Interviewer: The target is a phage associated protein, or possibly one domain of it, with this sequence: MKIDYINFFEQVVPDWMRESNVKMQEVGFNTEAYWQWANQSIVAICEKYGNDSLINGQFHLIWEWLEDKANGG

The starting binder is a nanobody, numbered sequentially along its chain rather than by an antibody scheme: QVQLVESGGGLVQAGDSLRLACAASGITSSIYAMGWFRQAPGKEREYIARIRIRSGKAYYADSVKGRYTISRDNAKNTAYLQMNSLKPEDTANYYCAASRRPFTSSFESFYDYWGQGTQVTVSS

Co-folded model of the target and the binder:
Amino acid sequence: MKIDYINFFEQVVPDWMRESNVKMQEVGFNTEAYWQWANQSIVAICEKYGNDSLINGQFHLIWEWLEDKANGG
Amino acid sequence: QVQLVESGGGLVQAGDSLRLACAASGITSSIYAMGWFRQAPGKEREYIARIRIRSGKAYYADSVKGRYTISRDNAKNTAYLQMNSLKPEDTANYYCAASRRPFTSSFESFYDYWGQGTQVTVSS
């Protein structure tokens, strides 16, 4: 399987961040609804890329960063 | 299927330390995180801490940050909660939980397996 990492960083990540901002406006930041959506959407992307270590690692960083801002966890 | 058994609860004095253990058994390879929650009488269950099994990275609720340390022994499939400088308000039933989700949060709905709880009572 050949992974287009440039497209991942140029399109997939920015698109996810924009969707995340919309979702936060819809359901509120640090709500269960937001985190369930975030989990489902990230897992779908990660599985699409075959759970590649770089892809999953990038989203773990984003997840941890968002969670640190939200609830100290 | 995974089973979680807590131990180490008891009656202690304010200022004391206590270490809880949570032993996991069954298909433990499916677990990405283990954590602790607590419930005081008449209150909702409260997130305390969690640890990612693969990395060992730990996360804490603000109410316990600096006083509690979560750790793990993957060879024993066991997570530990070291509780220092205990206060009467730490009195609660402490529950271990485990998650099959690669991306886990502090919300209870992210945890698939729960122990039966161990009581911690801190007298003044």

Where does it sit?

Designer: On a mostly helical surface. In the binder's CDR3, F103 lies among the target's I42, V43, C46, F59, H60 and W63, while F107 and F110 rest against target W35. In CDR2, R50, R52 and K57 form salt bridges with the target's acidic E64 and E67. All of these structures, and every gain, loss or lack of change we discuss, are computed rather than measured.

Interviewer: The first trial is S109T, in CDR3. What happens?

Designer: The swap is predicted to be neutral. Serine hydrogen-bonds to the target's E32 and Q36. Threonine keeps a hydroxyl and both bonds, and adds some packing on E32 to no evident benefit. The starting design remains the running best.

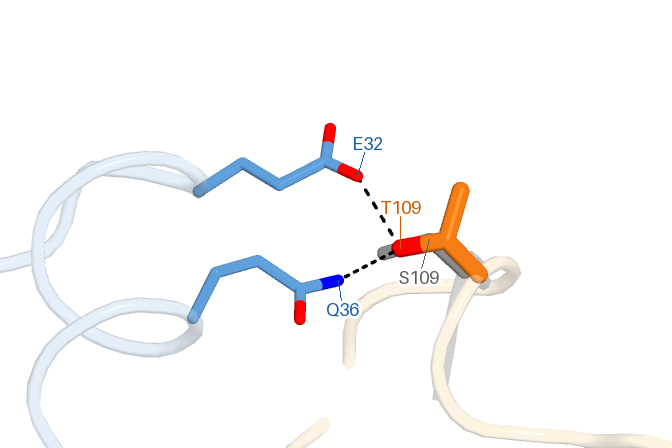
S109T beside target E32 and Q36, with the old side chain gray, the new one orange and the target's residues blue. In every panel, a dashed line is a polar contact in that particular model; the text goes by what most predictions agree on, which may be fewer bonds.

Interviewer: What about R52Q, in CDR2?

Designer: Predicted affinity increases. Arginine packs on target H60 and forms a salt bridge with E64, whereas glutamine has no lasting contact. The binder's R54 takes over both interactions, and its K57 moves from target E64 to D68. Removing a charge may let these basic neighbors settle more comfortably, though the contacts alone don't establish that. R52Q joins the running best.

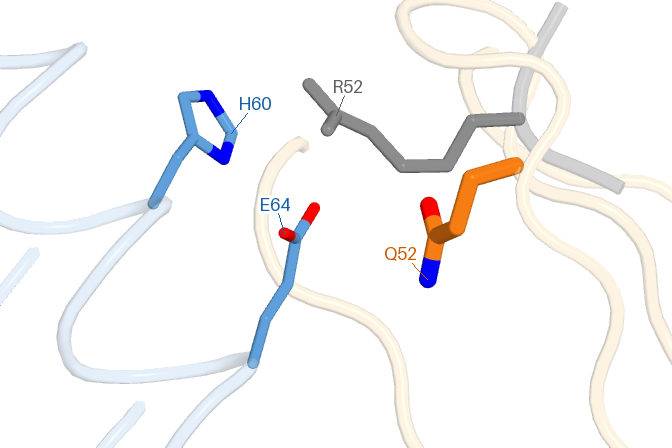
R52Q, shown with target H60 and E64.

Interviewer: And F107L, in CDR3?

Designer: That variant is predicted to bind far more weakly. Phenylalanine lies against the target's T31, E32 and W35, and leucine no longer reaches T31. The binder's S105 also loses its packing on W35, and CDR2 contacts shift. A broad, flat ring seems to cover this surface better than a branched side chain, so F107 stays.

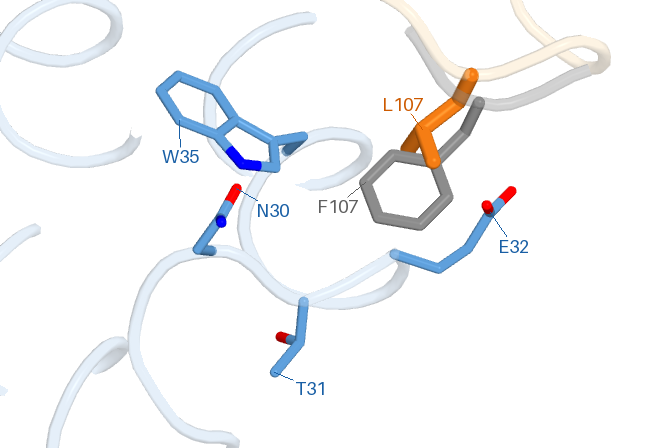
F107L, shown with target N30, T31, E32 and W35.

Interviewer: How does R101F fare, in the same loop?

Designer: It is predicted to be deleterious. In the running best, arginine hydrogen-bonds to target Q36 and N39. Phenylalanine can only pack on N39, and a new contact between binder F103 and target V43 doesn't compensate. Those amides probably favor a hydrogen-bonding partner. We keep arginine.

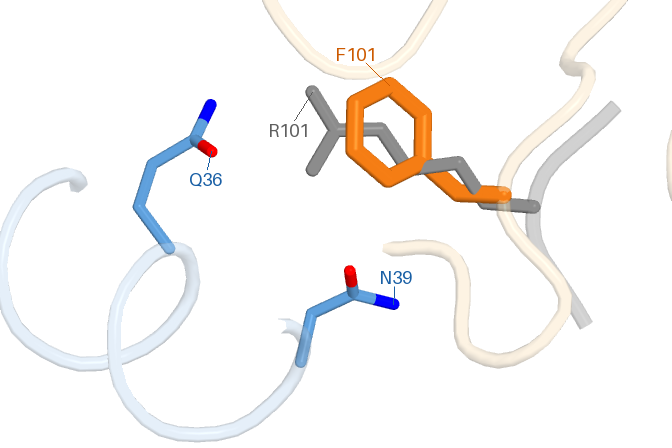
R101F, shown with target Q36 and N39.

Interviewer: What does F107D do?

Designer: The model makes this variant much less likely to bind. It yields no reliable bound arrangement, so I can't describe new contacts. Aspartate removes the ring that covers target T31, E32 and W35, and would put a negative charge near E32. Either could plausibly hurt, and the swap is dropped.

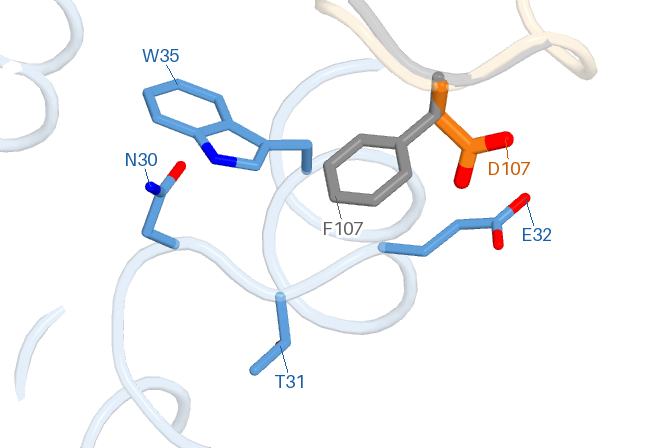
F107D laid onto the earlier design's pose, with target N30, T31, E32 and W35.

Interviewer: Over in CDR2, what about Y59K?

Designer: Predicted affinity is about the same. Tyrosine packs on target E67, while lysine forms a salt bridge with D68. Meanwhile the binder's K57 leaves D68 for E64, and its R54 loses H60 and E64. It looks like a reshuffling of partners with no net gain, so the running best is unchanged.

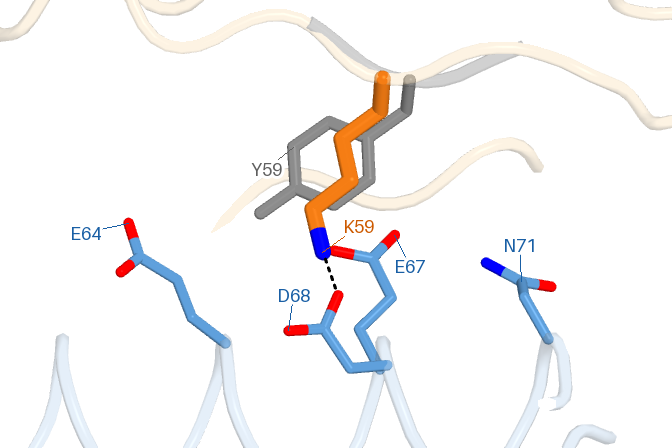
Y59K, shown with target E64, E67, D68 and N71.

Interviewer: And S109H?

Designer: It is predicted to be strongly deleterious. Histidine retains serine's hydrogen bonds to target E32 and Q36 and even packs on both. But binder R101 loses its bond to target N39, and binder F110 loses its packing on Q36. I infer that the ring crowds its neighbors, at a cost that F103's added contact with target V43 doesn't repay. Serine stays.

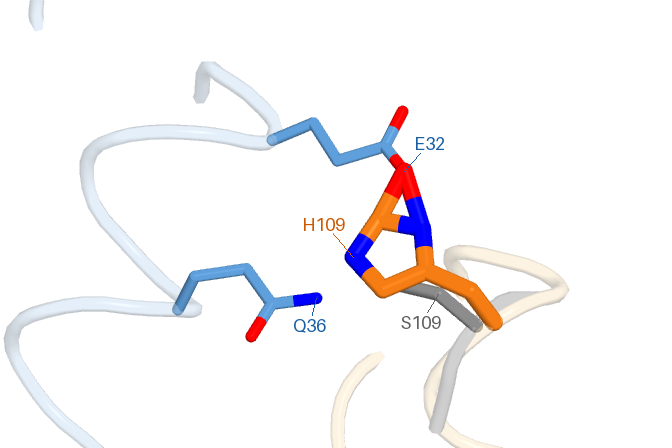
S109H, shown with target E32 and Q36.

Interviewer: What follows from F110V, in CDR3?

Designer: A large drop in predicted affinity. Phenylalanine rests on the target's W35, Q36 and N39, and with valine the model can't place the binder with confidence. Valine is hydrophobic too, but presumably too short to fill the same space against the helix. We retain F110.

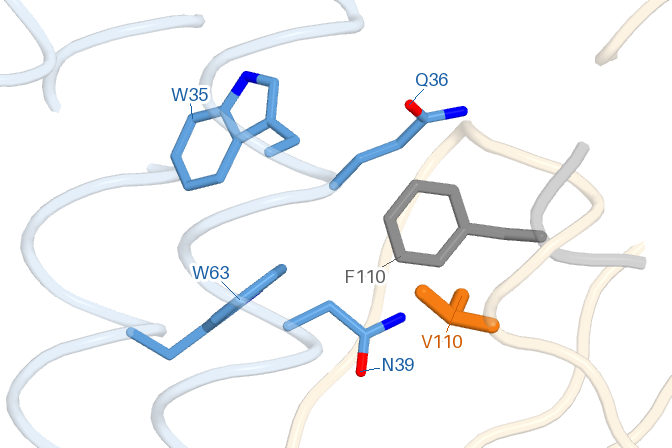
F110V, shown with target W35, Q36, N39 and W63.

Interviewer: How about S109K?

Designer: This one is predicted to bind much more weakly. Lysine packs on target E32 and forms a salt bridge with it, but gives up serine's hydrogen bonding, leaving nothing with Q36. Opposite charges apparently can't make up for a poor fit where a short side chain reaches both partners. It isn't carried forward.

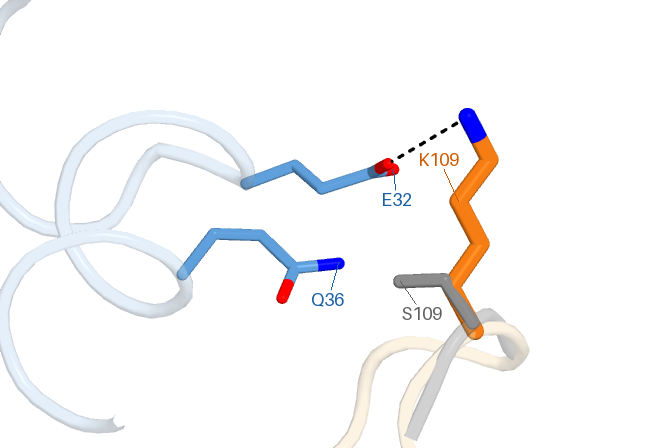
S109K, shown with target E32 and Q36.

Interviewer: And S105G, also in CDR3?

Designer: Predicted affinity decreases. Serine packs against target W35, whereas glycine merely grazes W63 and E67. Binder R54 also loses target H60 and E64, as K57 picks up a salt bridge to E64. The lost packing may be the cause, or glycine may make the loop too flexible. S105 remains.

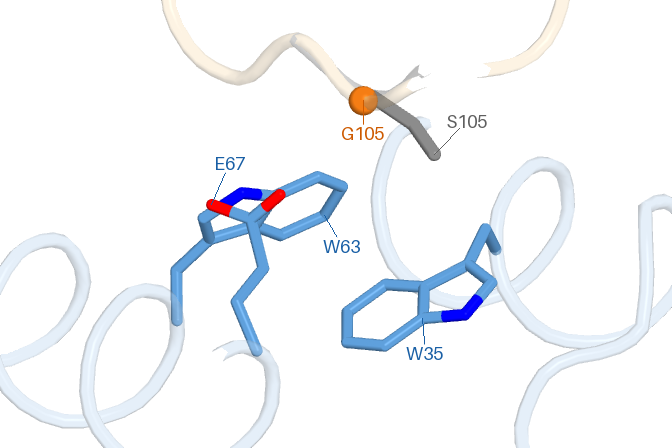
S105G, shown with target W35, W63 and E67.

Interviewer: What does the model make of S109R?

Designer: It finds the variant less likely to bind. Like lysine, arginine trades serine's hydrogen bonds to target E32 and Q36 for packing and a salt bridge on E32 alone. The contacts don't explain why the penalty is milder than lysine's. Still, only the small, hydroxyl-bearing threonine matches serine here, and the running best stands.

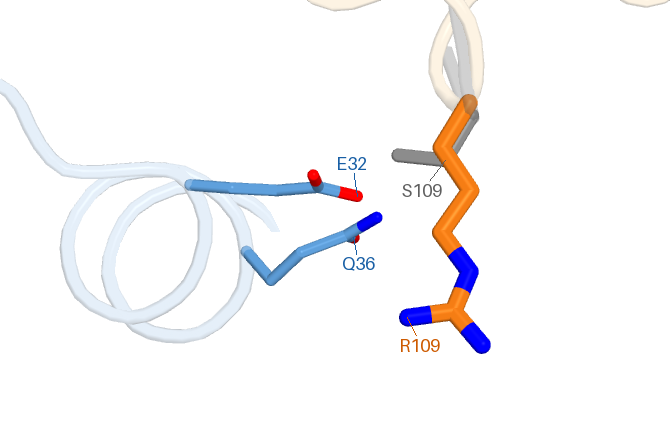
S109R, shown with target E32 and Q36.

Interviewer: What about R54M, in CDR2?

Designer: The predicted effect is neutral. Arginine packs on target H60 and pairs with E64, while methionine holds no consistent contact. So those interactions appear dispensable, which also cautions against crediting them for the gain from R52Q. With nothing gained, R54 stays.

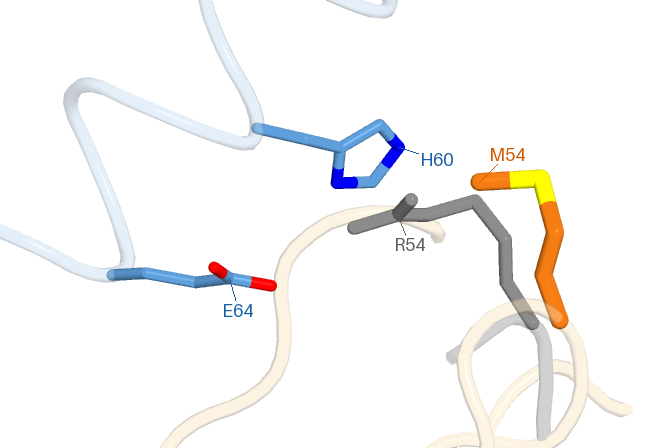
R54M, shown with target H60 and E64.

Interviewer: And Y59R?

Designer: It is predicted to bind more tightly. Arginine keeps tyrosine's packing on target E67, adds salt bridges to E64, E67 and D68, and hydrogen-bonds to the backbone of E64. Binder R54 lets go of H60 and E64, and K57 trades its bridge to D68 for packing on E64. Since lysine is neutral here, charge alone seems insufficient. Arginine's broad guanidinium group probably suits the acidic cluster because it can engage several partners at once. The running best now carries R52Q and Y59R.

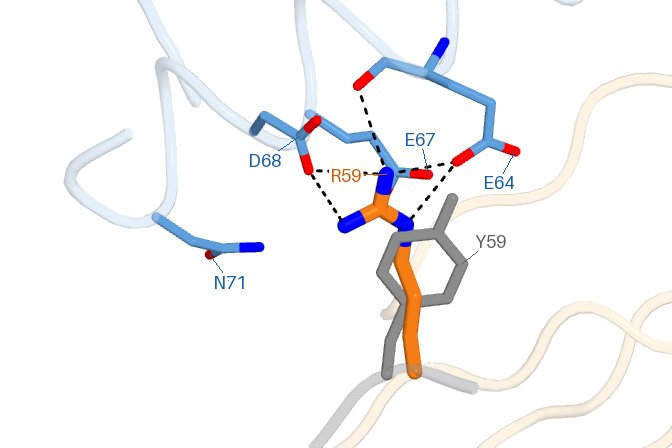
Y59R, shown with target E64, E67, D68 and N71.

Interviewer: How does R101F do on this new background?

Designer: Once more, predicted affinity falls. Arginine's hydrogen bonds to target Q36 and N39 give way to packing on N39. This time binder P102 gains contact with target V43, again without making up the difference. The repeat supports a preference for a polar partner here, and R101 stays.

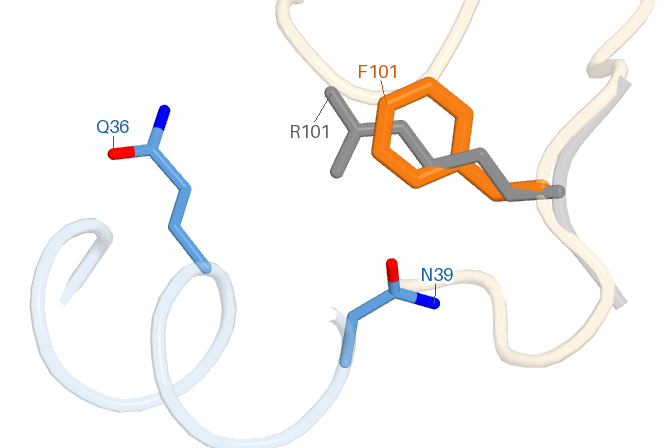
R101F on the updated background, shown with target Q36 and N39.

Interviewer: Next door in CDR3, what about P102E?

Designer: That swap is predicted to be beneficial. Proline only brushes target H60, while glutamate packs on it and hydrogen-bonds to both H60 and N56. Binder R59 loses its salt bridge to target E64, but the design comes out ahead. The likely reason is that a longer, hydrogen-bond-accepting side chain reaches polar groups that proline leaves unused. P102E enters the running best.

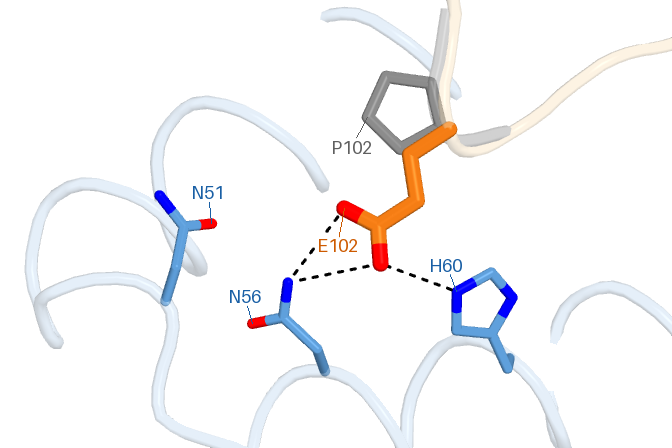
P102E, shown with target N51, N56 and H60.

Interviewer: And F103Y?

Designer: The variant is predicted to bind more weakly. Phenylalanine packs among the target's I42, C46, F59, H60 and W63. Tyrosine keeps most of that, along with the backbone hydrogen bond to N39, but exchanges C46 for V43. It also bonds to the backbone of target N56, and binder R59 regains its bridge to E64. These contacts don't readily explain the decline, though burying a hydroxyl in a largely hydrophobic pocket may cost more than the new bond returns. F103 is kept.

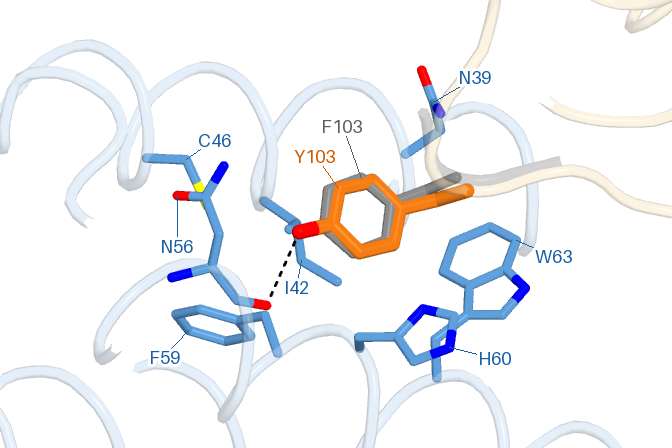
F103Y, shown with target N39, I42, C46, N56, F59, H60 and W63.

Interviewer: Which design is best overall?

Designer: The one combining R52Q, Y59R and P102E. It is predicted to bind far more tightly than the start, and its modelled interface is confident. Its sequence is: QVQLVESGGGLVQAGDSLRLACAASGITSSIYAMGWFRQAPGKEREYIARIQIRSGKARYADSVKGRYTISRDNAKNTAYLQMNSLKPEDTANYYCAASRREFTSSFESFYDYWGQGTQVTVSS

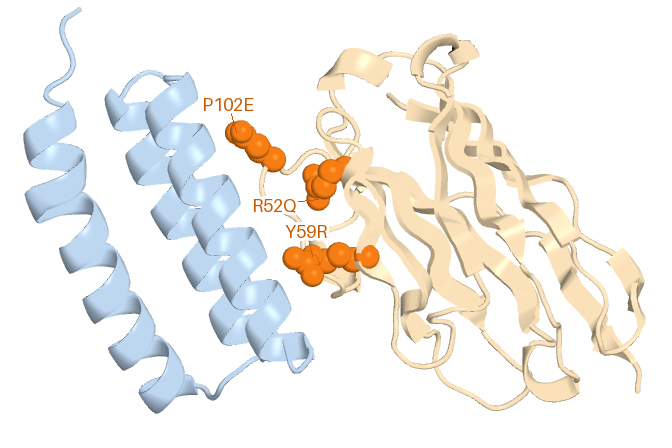
The final complex, with the target pale blue, the binder pale orange and the side chains that differ from the start as orange spheres.

Interviewer: So what does this target want from a binder?

Designer: The predictions favor an aromatic core in CDR3: F103 in the pocket by target F59 and W63, with F107 and F110 against target W35. Around it, they favor well-fitted polar side chains. These are serine or threonine at binder position 109 for target E32 and Q36, R101 for Q36 and N39, E102 for N56 and H60, and S105 against W35.

In CDR2, they favor arginine at 59, which joins the binder's R50 and K57 in facing the acidic patch of target E64, E67 and D68. Positive charge isn't needed everywhere, since glutamine does better than arginine at binder position 52 and methionine does as well at 54.

The changes they disfavor in the binder are smaller, non-aromatic residues at 107 or 110, an added hydroxyl at 103, bulky or long side chains at 109, phenylalanine at 101 and glycine at 105.